Scientist: How does a nanobody hold a surface that mixes an exposed tryptophan, acidic side chains and bare backbone? That is the problem at this site on an acylphosphatase from Alphaproteobacteria.

Target: MPHITVEARITGKVQGVAYRAWTQSRARRLALNGYVQNEPFGSVRAVFAGERNAVNQMLDELWEGPGAASVTDVQSAPVEASKTTAEAAPSPAADGFSIRYGAD

Starting nanobody: QWQLVESGGGLVQAGGSLRLSCTASGFISSVVLQGWYRQTAGNEREWVAFIFRSGKTKYADSVKGRFTISRDNAKNTVYLQMNSLKPEDTAVYYCATIRREGVTSEWYWGQGTPVTVSS

The predicted pose of the binder on its target:
């Protein structure tokens, strides 16, 4: 089964509504590696790596989000080489999918 | 090939009701969500209501309690029941659908159906 890596940017009322915790929980259930992080102007950024169908299911679920969220857009694309170097650093075997805390 | 056809718009007095319909022709697999946006002249389209693949619904605060979105999958049709209409609801209403194409999502839009609410 193909293993792919995809980045996503989620916009809307997506910070302060447990979006990152929800994303981590769903991604772990789908056996995805990567991370989710708040961005400075209210969006959420995520990287998902794993089996193609599991990544696609995660991308579909991002549109719904947790009940308090109000998603207006999900922009997603395959990870390019420059972002792969920065974002695809080897994960420790225990991490899988993490929340990165930054500009909340 | 894949088209959204809206109907049900028109002129109605404040306090009245309208039901909008949006029928998809063609193959409907890969749909992530279906919903409605509206637009007044000189403004950006604003979100009104969504129904997700799961059947869960969400509404903009300005329409909660007055508008109801529903879906009939056998007819490939999404409805927006609009009750207790106000002049502020006057807009062109667009049916919208998100379909996933590979790892990216694509927006599909109907042509719009005008709704005018007179005071």
């Amino acid at each position: 089964m193909p293993h792919i890596t995809v980045e996503a940017r989620i916009t809307g009322k997506v910070q302060g509504v447990a979006y990152r915790a929800w994303t981590q929980s769903r991604a772990r259930r789908l056996a995805l590696n990567g991370y989710v992080q708040n961005e400075p102007f209210g969006s959420v950024r995520a990287v998902f790596a794993g089996e193609r169908n599991a990544v696609n299911q995660m991308l579909d679920e991002l549109w719904e989000g947790p009940g308090a969220a109000s998603v207006t857009d999900v922009q997603s694309a395959p990870v390019e080489a420059s972002k792969t170097t920065a974002e695809a650093a080897p994960s420790p075997a225990a991490d899988g999918f993490s929340i990165r805390y930054g500009a909340d | 090939q894949w088209q959204l056809v809206e109907s049900g718009g028109g002129l109605v007095q404040a306090g009245g009701s309208l039901r909008l319909s949006c029928t998809a022709s063609g193959f409907i697999s890969s749909v992530v969500l279906q919903g409605w946006y509206r637009q007044t002249a000189g403004n950006e389209r604003e979100w009104v209501a969504f129904i997700f693949r799961s059947g869960k619904t969400k509404y903009a605060d300005s329409v909660k309690g007055r508008f109801t979105i529903s879906r009939d999958n056998a007819k490939n049709t999404v409805y927006l029941q609009m009750n207790s209409l106000k002049p502020e609801d006057t807009a062109v209403y667009y049916c919208a659908t998100i379909r996933r194409e590979g790892v990216t999502s694509e927006w599909y839009w109907g042509q719009g159906t005008p709704v005018t609410v007179s005071s």

Colleague: The structures and outcomes here come from prediction, not measurement. Numbering runs sequentially along each chain, without an antibody scheme. At the start, binder V32, L33, F52, I98, S105 and W107 surround target W63. Binder R53 and R100 pair with target D60, while binder K58 reaches a target loop. This design is our first reference, and each round changes the reference, which stays until something beats it.

Scientist: Does G102S+V103T strengthen binding?

Colleague: No, predicted binding weakens. V103, in CDR3, lies against target V6, L59, A77 and P78. Threonine keeps the backbone hydrogen bond to target S76 but loses A77 and P78. Its hydroxyl may suit this nonpolar patch poorly, though G102S could contribute.

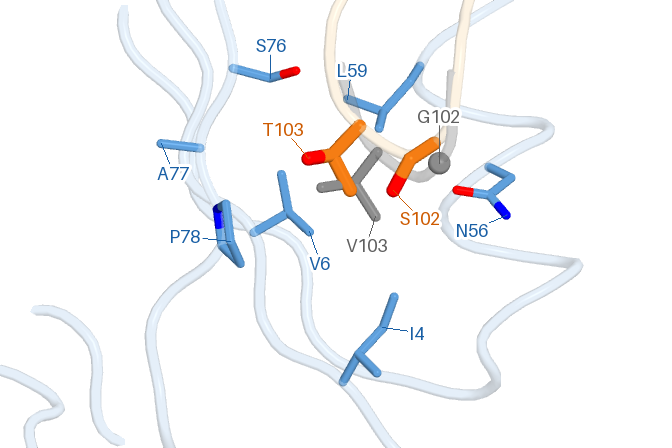
V103T and G102S by target V6, N56, L59 and P78, with old side chains gray, new ones orange and target residues blue. Only one of the repeated predictions is pictured each time, with dashes for its possible hydrogen bonds; the discussion ignores those that don't recur across predictions.

Scientist: Is K58Y+I98L+R100S+S105T bad news for binding?

Colleague: Yes, predicted binding is far weaker, with no reliable placement. K58 hydrogen-bonds to the backbone of target E64, P66 and A69, and R100 pairs with target D60. Removing both is a plausible cause.

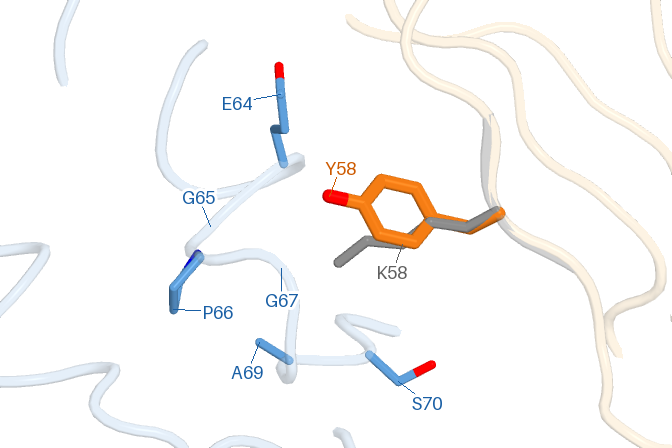
K58Y, overlaid on the reference pose, by target E64, P66 and A69.

Scientist: How's binding affected by S54I+T104N?

Colleague: Negatively, in the model. Isoleucine cannot make serine's hydrogen bond to target E64, and N104 loses a light touch on target S76 and A77. Binder K56 also ends up near target R26, a possible repulsion.

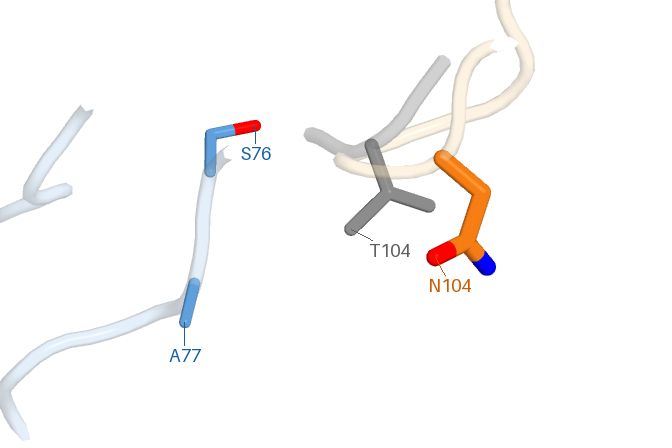
T104N by target S76 and A77.

Scientist: Does R53W+S54A+K58Y+R100N bind more strongly than the reference?

Colleague: No, predicted binding falls sharply, and the pose is uncertain. The changes remove both arginines that pair with target D60, plus hydrogen-bond donors to target E64 and the following loop, probably too much polar anchoring to lose.

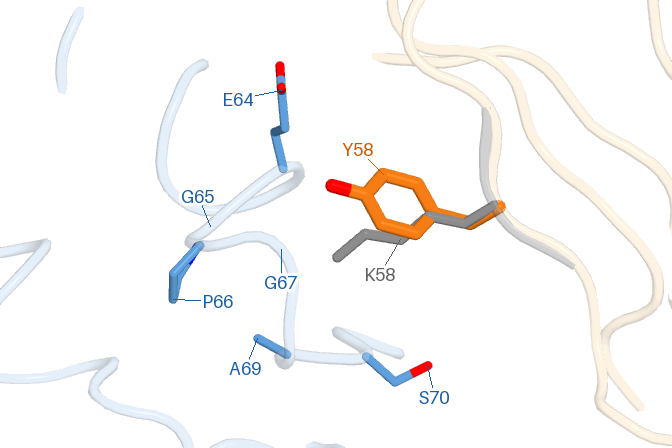
K58Y, superposed on the reference pose, along target E64 to S70.

Scientist: Does V103A+T104A hurt binding?

Colleague: Yes, it is predicted to. A103 retains the backbone bond to target S76, but of valine's four packing partners only target P78 remains. Alanine seems too short for the patch, while T104 has little contact to lose.

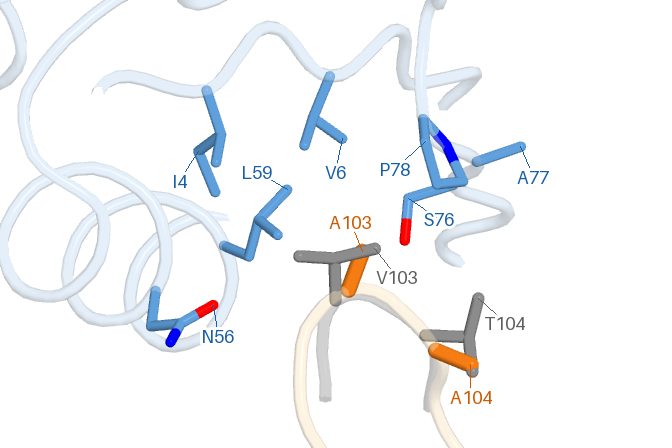
V103A and T104A by target V6, L59, S76 and P78.

Scientist: What does R100Y+G102L do to binding?

Colleague: It greatly weakens predicted binding, leaving no trustworthy pose. Tyrosine cannot replace R100's salt bridge to target D60, and leucine may restrict a loop that glycine leaves flexible.

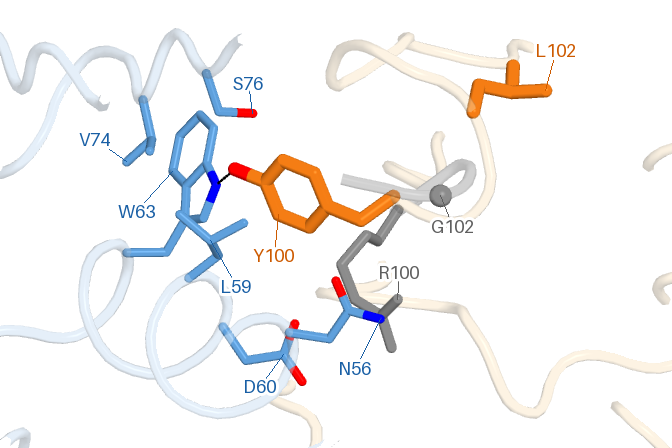
R100Y and G102L by target N56, D60 and W63.

Scientist: Does Q34T+W107R bring stronger binding?

Colleague: Yes, stronger binding is predicted. W107 rests on target W63 and hydrogen-bonds to target D73. Arginine gives up that packing but forms a salt bridge with D73 and a hydrogen bond to target T72's backbone, so a cation may suit this acidic strand better. Binder position 34 has no steady contact either way, though an indirect effect is possible. Both changes enter the reference.

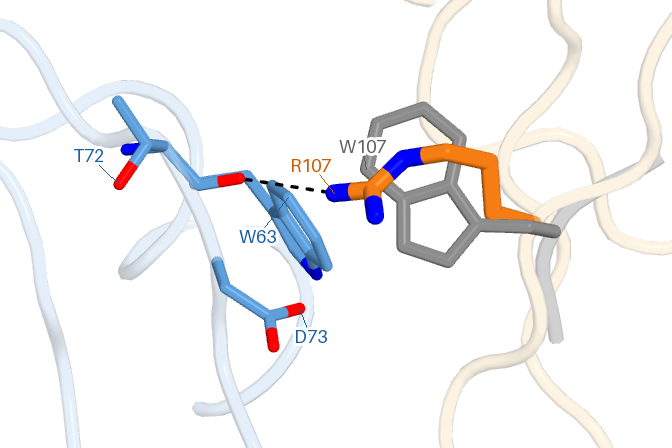
W107R by target W63, T72 and D73.

Scientist: Is L33F+S105R bad for binding?

Colleague: Yes, the prediction is weaker, although R105 gains contacts with target N56 and L59 and a salt bridge to target D60. F33 still meets target W63, but S105's hydrogen bond to that ring goes, as does binder V32's packing on it. Two larger residues may disturb the fit.

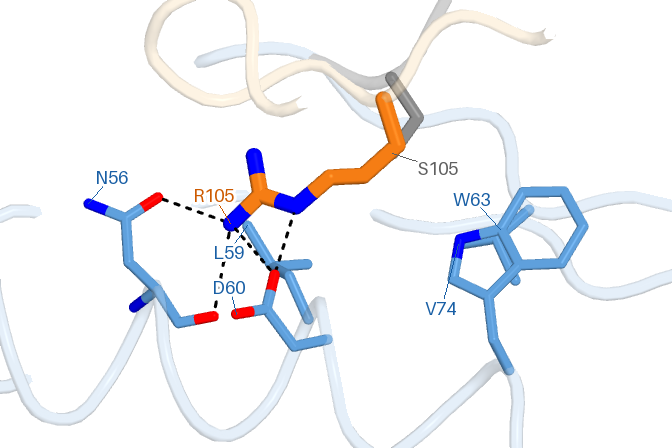
S105R by target N56, L59, D60 and W63.

Scientist: How does binding respond to K56R+K58N+T104G+S105Q?

Colleague: Negatively, by prediction. R56 preserves the reference's salt bridge to target E64, and Q105 adds a hydrogen bond to target D60. But N58 loses the backbone bonds to target E64 and P66, keeping A69 and adding S70. Its shorter reach, or glycine's flexibility at 104, may outweigh the gains.

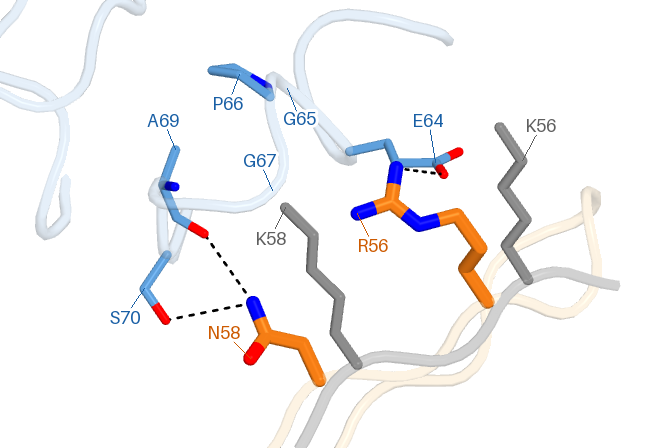
K58N and K56R by target E64, P66, A69 and S70.

Scientist: Does V32E+L33M+T104L+R107T improve on the reference?

Colleague: No, computed binding is far weaker, and no dependable pose emerges. Threonine cannot keep the salt bridge to target D73, and E32 would put a negative charge beside target D60. Either could matter.

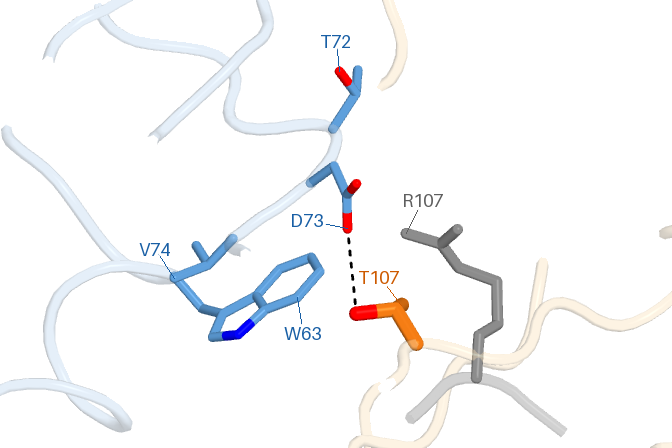
R107T by target W63, T72, D73 and V74.

Scientist: Is F52W+G102A bad news?

Colleague: Yes, predicted binding drops steeply. W52 still lies against target W63 and E64, and A102, like glycine, only grazes target N56. The contacts don't explain this loss.

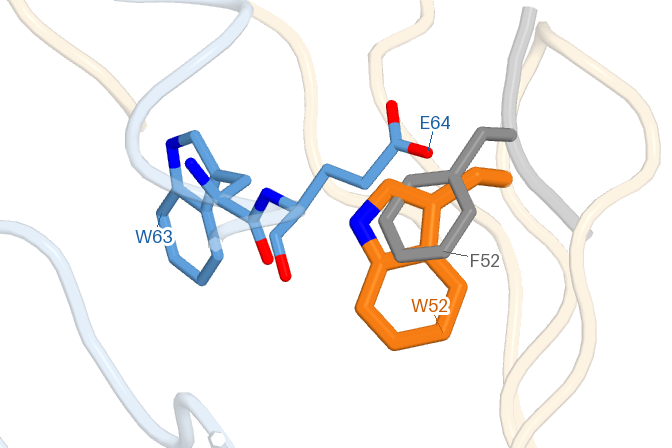
F52W by target W63 and E64.

Scientist: How's binding affected by F50I+F52H+V103E+S105T?

Colleague: It weakens in the model. E103 trades valine's packing for contact with target I4 and a salt bridge to target R52. Binder H52 loses target W63, T105 only brushes it, and binder K56 loses its salt bridge. The new ion pair apparently cannot cover these losses.

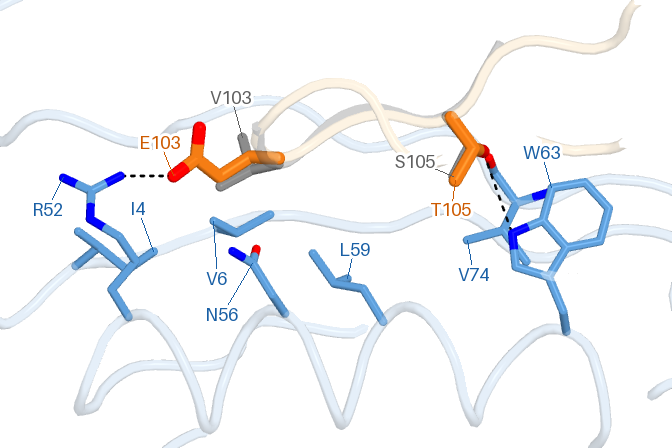
V103E and S105T by target I4, V6, R52 and W63.

Scientist: Does K58N+R107N give stronger binding?

Colleague: No, predicted binding is much weaker. N58 scarcely reaches target E64 and A69, N107 loses target T72 and D73, and binder S105 comes off target W63. Short, neutral amides seem unable to replace these two long cations.

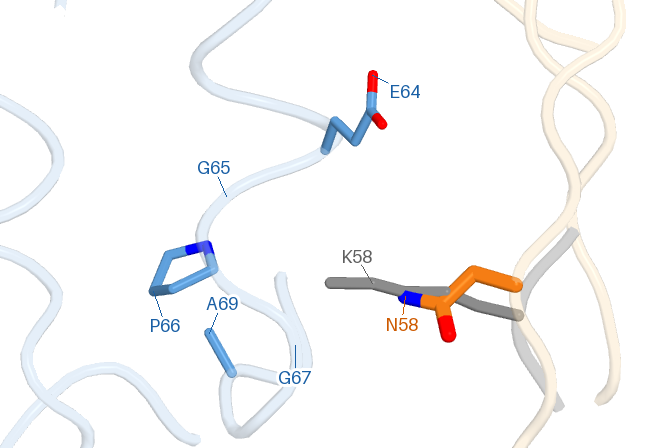
K58N by target E64, P66 and A69.

Scientist: Is G102D+V103Y harmful to binding?

Colleague: Yes, modelled binding weakens. Yet D102 pairs with target R52, and Y103 spreads over target I4, V6, R52, N56 and P78. Tyrosine does lose target L59 and A77, so where a side chain packs may matter more than how widely.

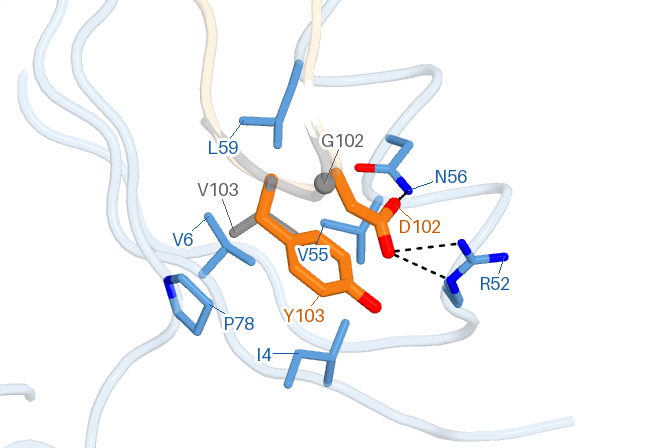
V103Y and G102D by target I4, V6, R52, N56 and P78.

Scientist: What happens to binding with L33W+F52Y+I98F+R100N?

Colleague: It is predicted to be far weaker, without a credible pose. Three binder residues around target W63 grow at once, while R100's salt bridge to target D60 is removed. Crowding and lost charge are both possible causes.

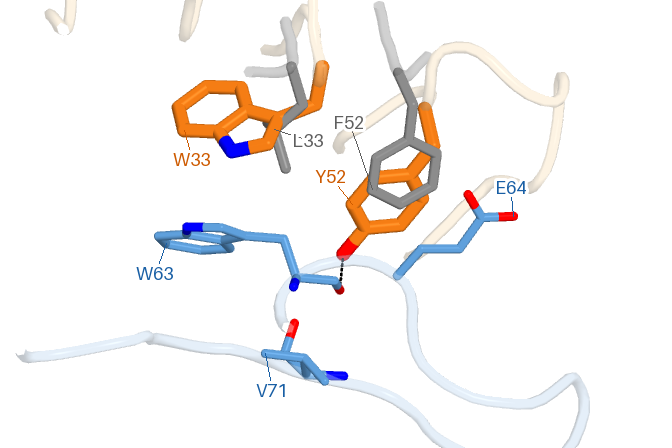
F52Y and L33W by target W63, E64 and V71.

Scientist: Does V32I+F52Y+G102K+S105Y strengthen binding?

Colleague: Yes, predicted binding is stronger, and all four changes are kept. Y52 retains phenylalanine's packing and adds a hydrogen bond to target W63's backbone. Y105 loses serine's bond to W63 but lies against target L59, W63 and V74, hydrogen-bonding to D60 and the backbone of L59 and D60. I32 and K102 keep their predecessors' contacts, while binder K58 exchanges a backbone bond to target E64 for one to G67. The tyrosines plausibly help, but this round isolates neither.

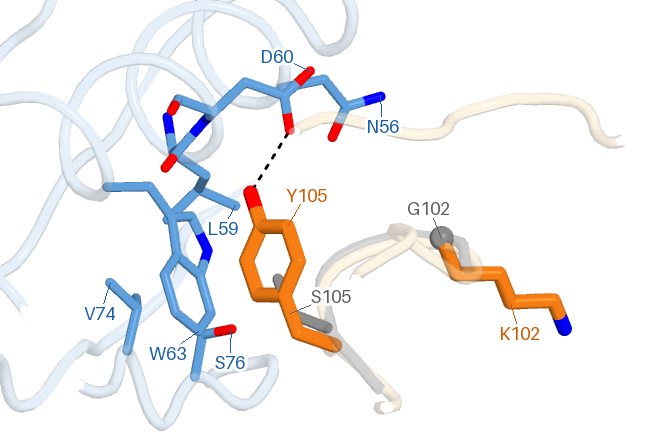
S105Y and G102K by target N56, L59, D60, W63 and V74.

Scientist: Which design is best overall?

Colleague: The one carrying V32I+Q34T+F52Y+G102K+S105Y+W107R, predicted to bind far better than the start, with a confidently modelled interface.

Its sequence: QWQLVESGGGLVQAGGSLRLSCTASGFISSVILTGWYRQTAGNEREWVAFIYRSGKTKYADSVKGRFTISRDNAKNTVYLQMNSLKPEDTAVYYCATIRREKVTYERYWGQGTPVTVSS

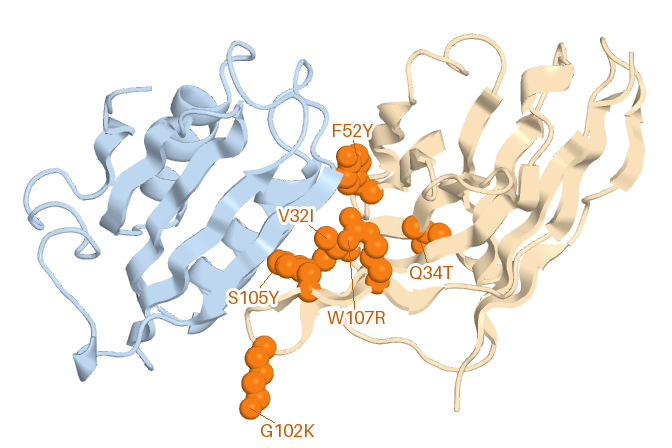
The final complex, target pale blue and binder pale orange, with side chains that differ from the start as orange spheres.

Scientist: What does this target want from a binder?

Colleague: The predictions favor a fitted collar around target W63, made of aliphatic residues at binder 32, 33 and 98 and tyrosines at 52 and 105 that both pack and hydrogen-bond. Around it they favor long cations: binder R53 and R100 for target D60, binder R107 for target D73, and binder K58 for the target loop's backbone. Binder S54 offers target E64 a hydroxyl, and binder V103 fits the nonpolar patch at target V6, L59 and P78.

They disfavor removing those cations, making position 103 smaller, polar or aromatic, and pursuing new salt bridges at the expense of existing packing. Since every round combines changes, these preferences at single positions remain inferences.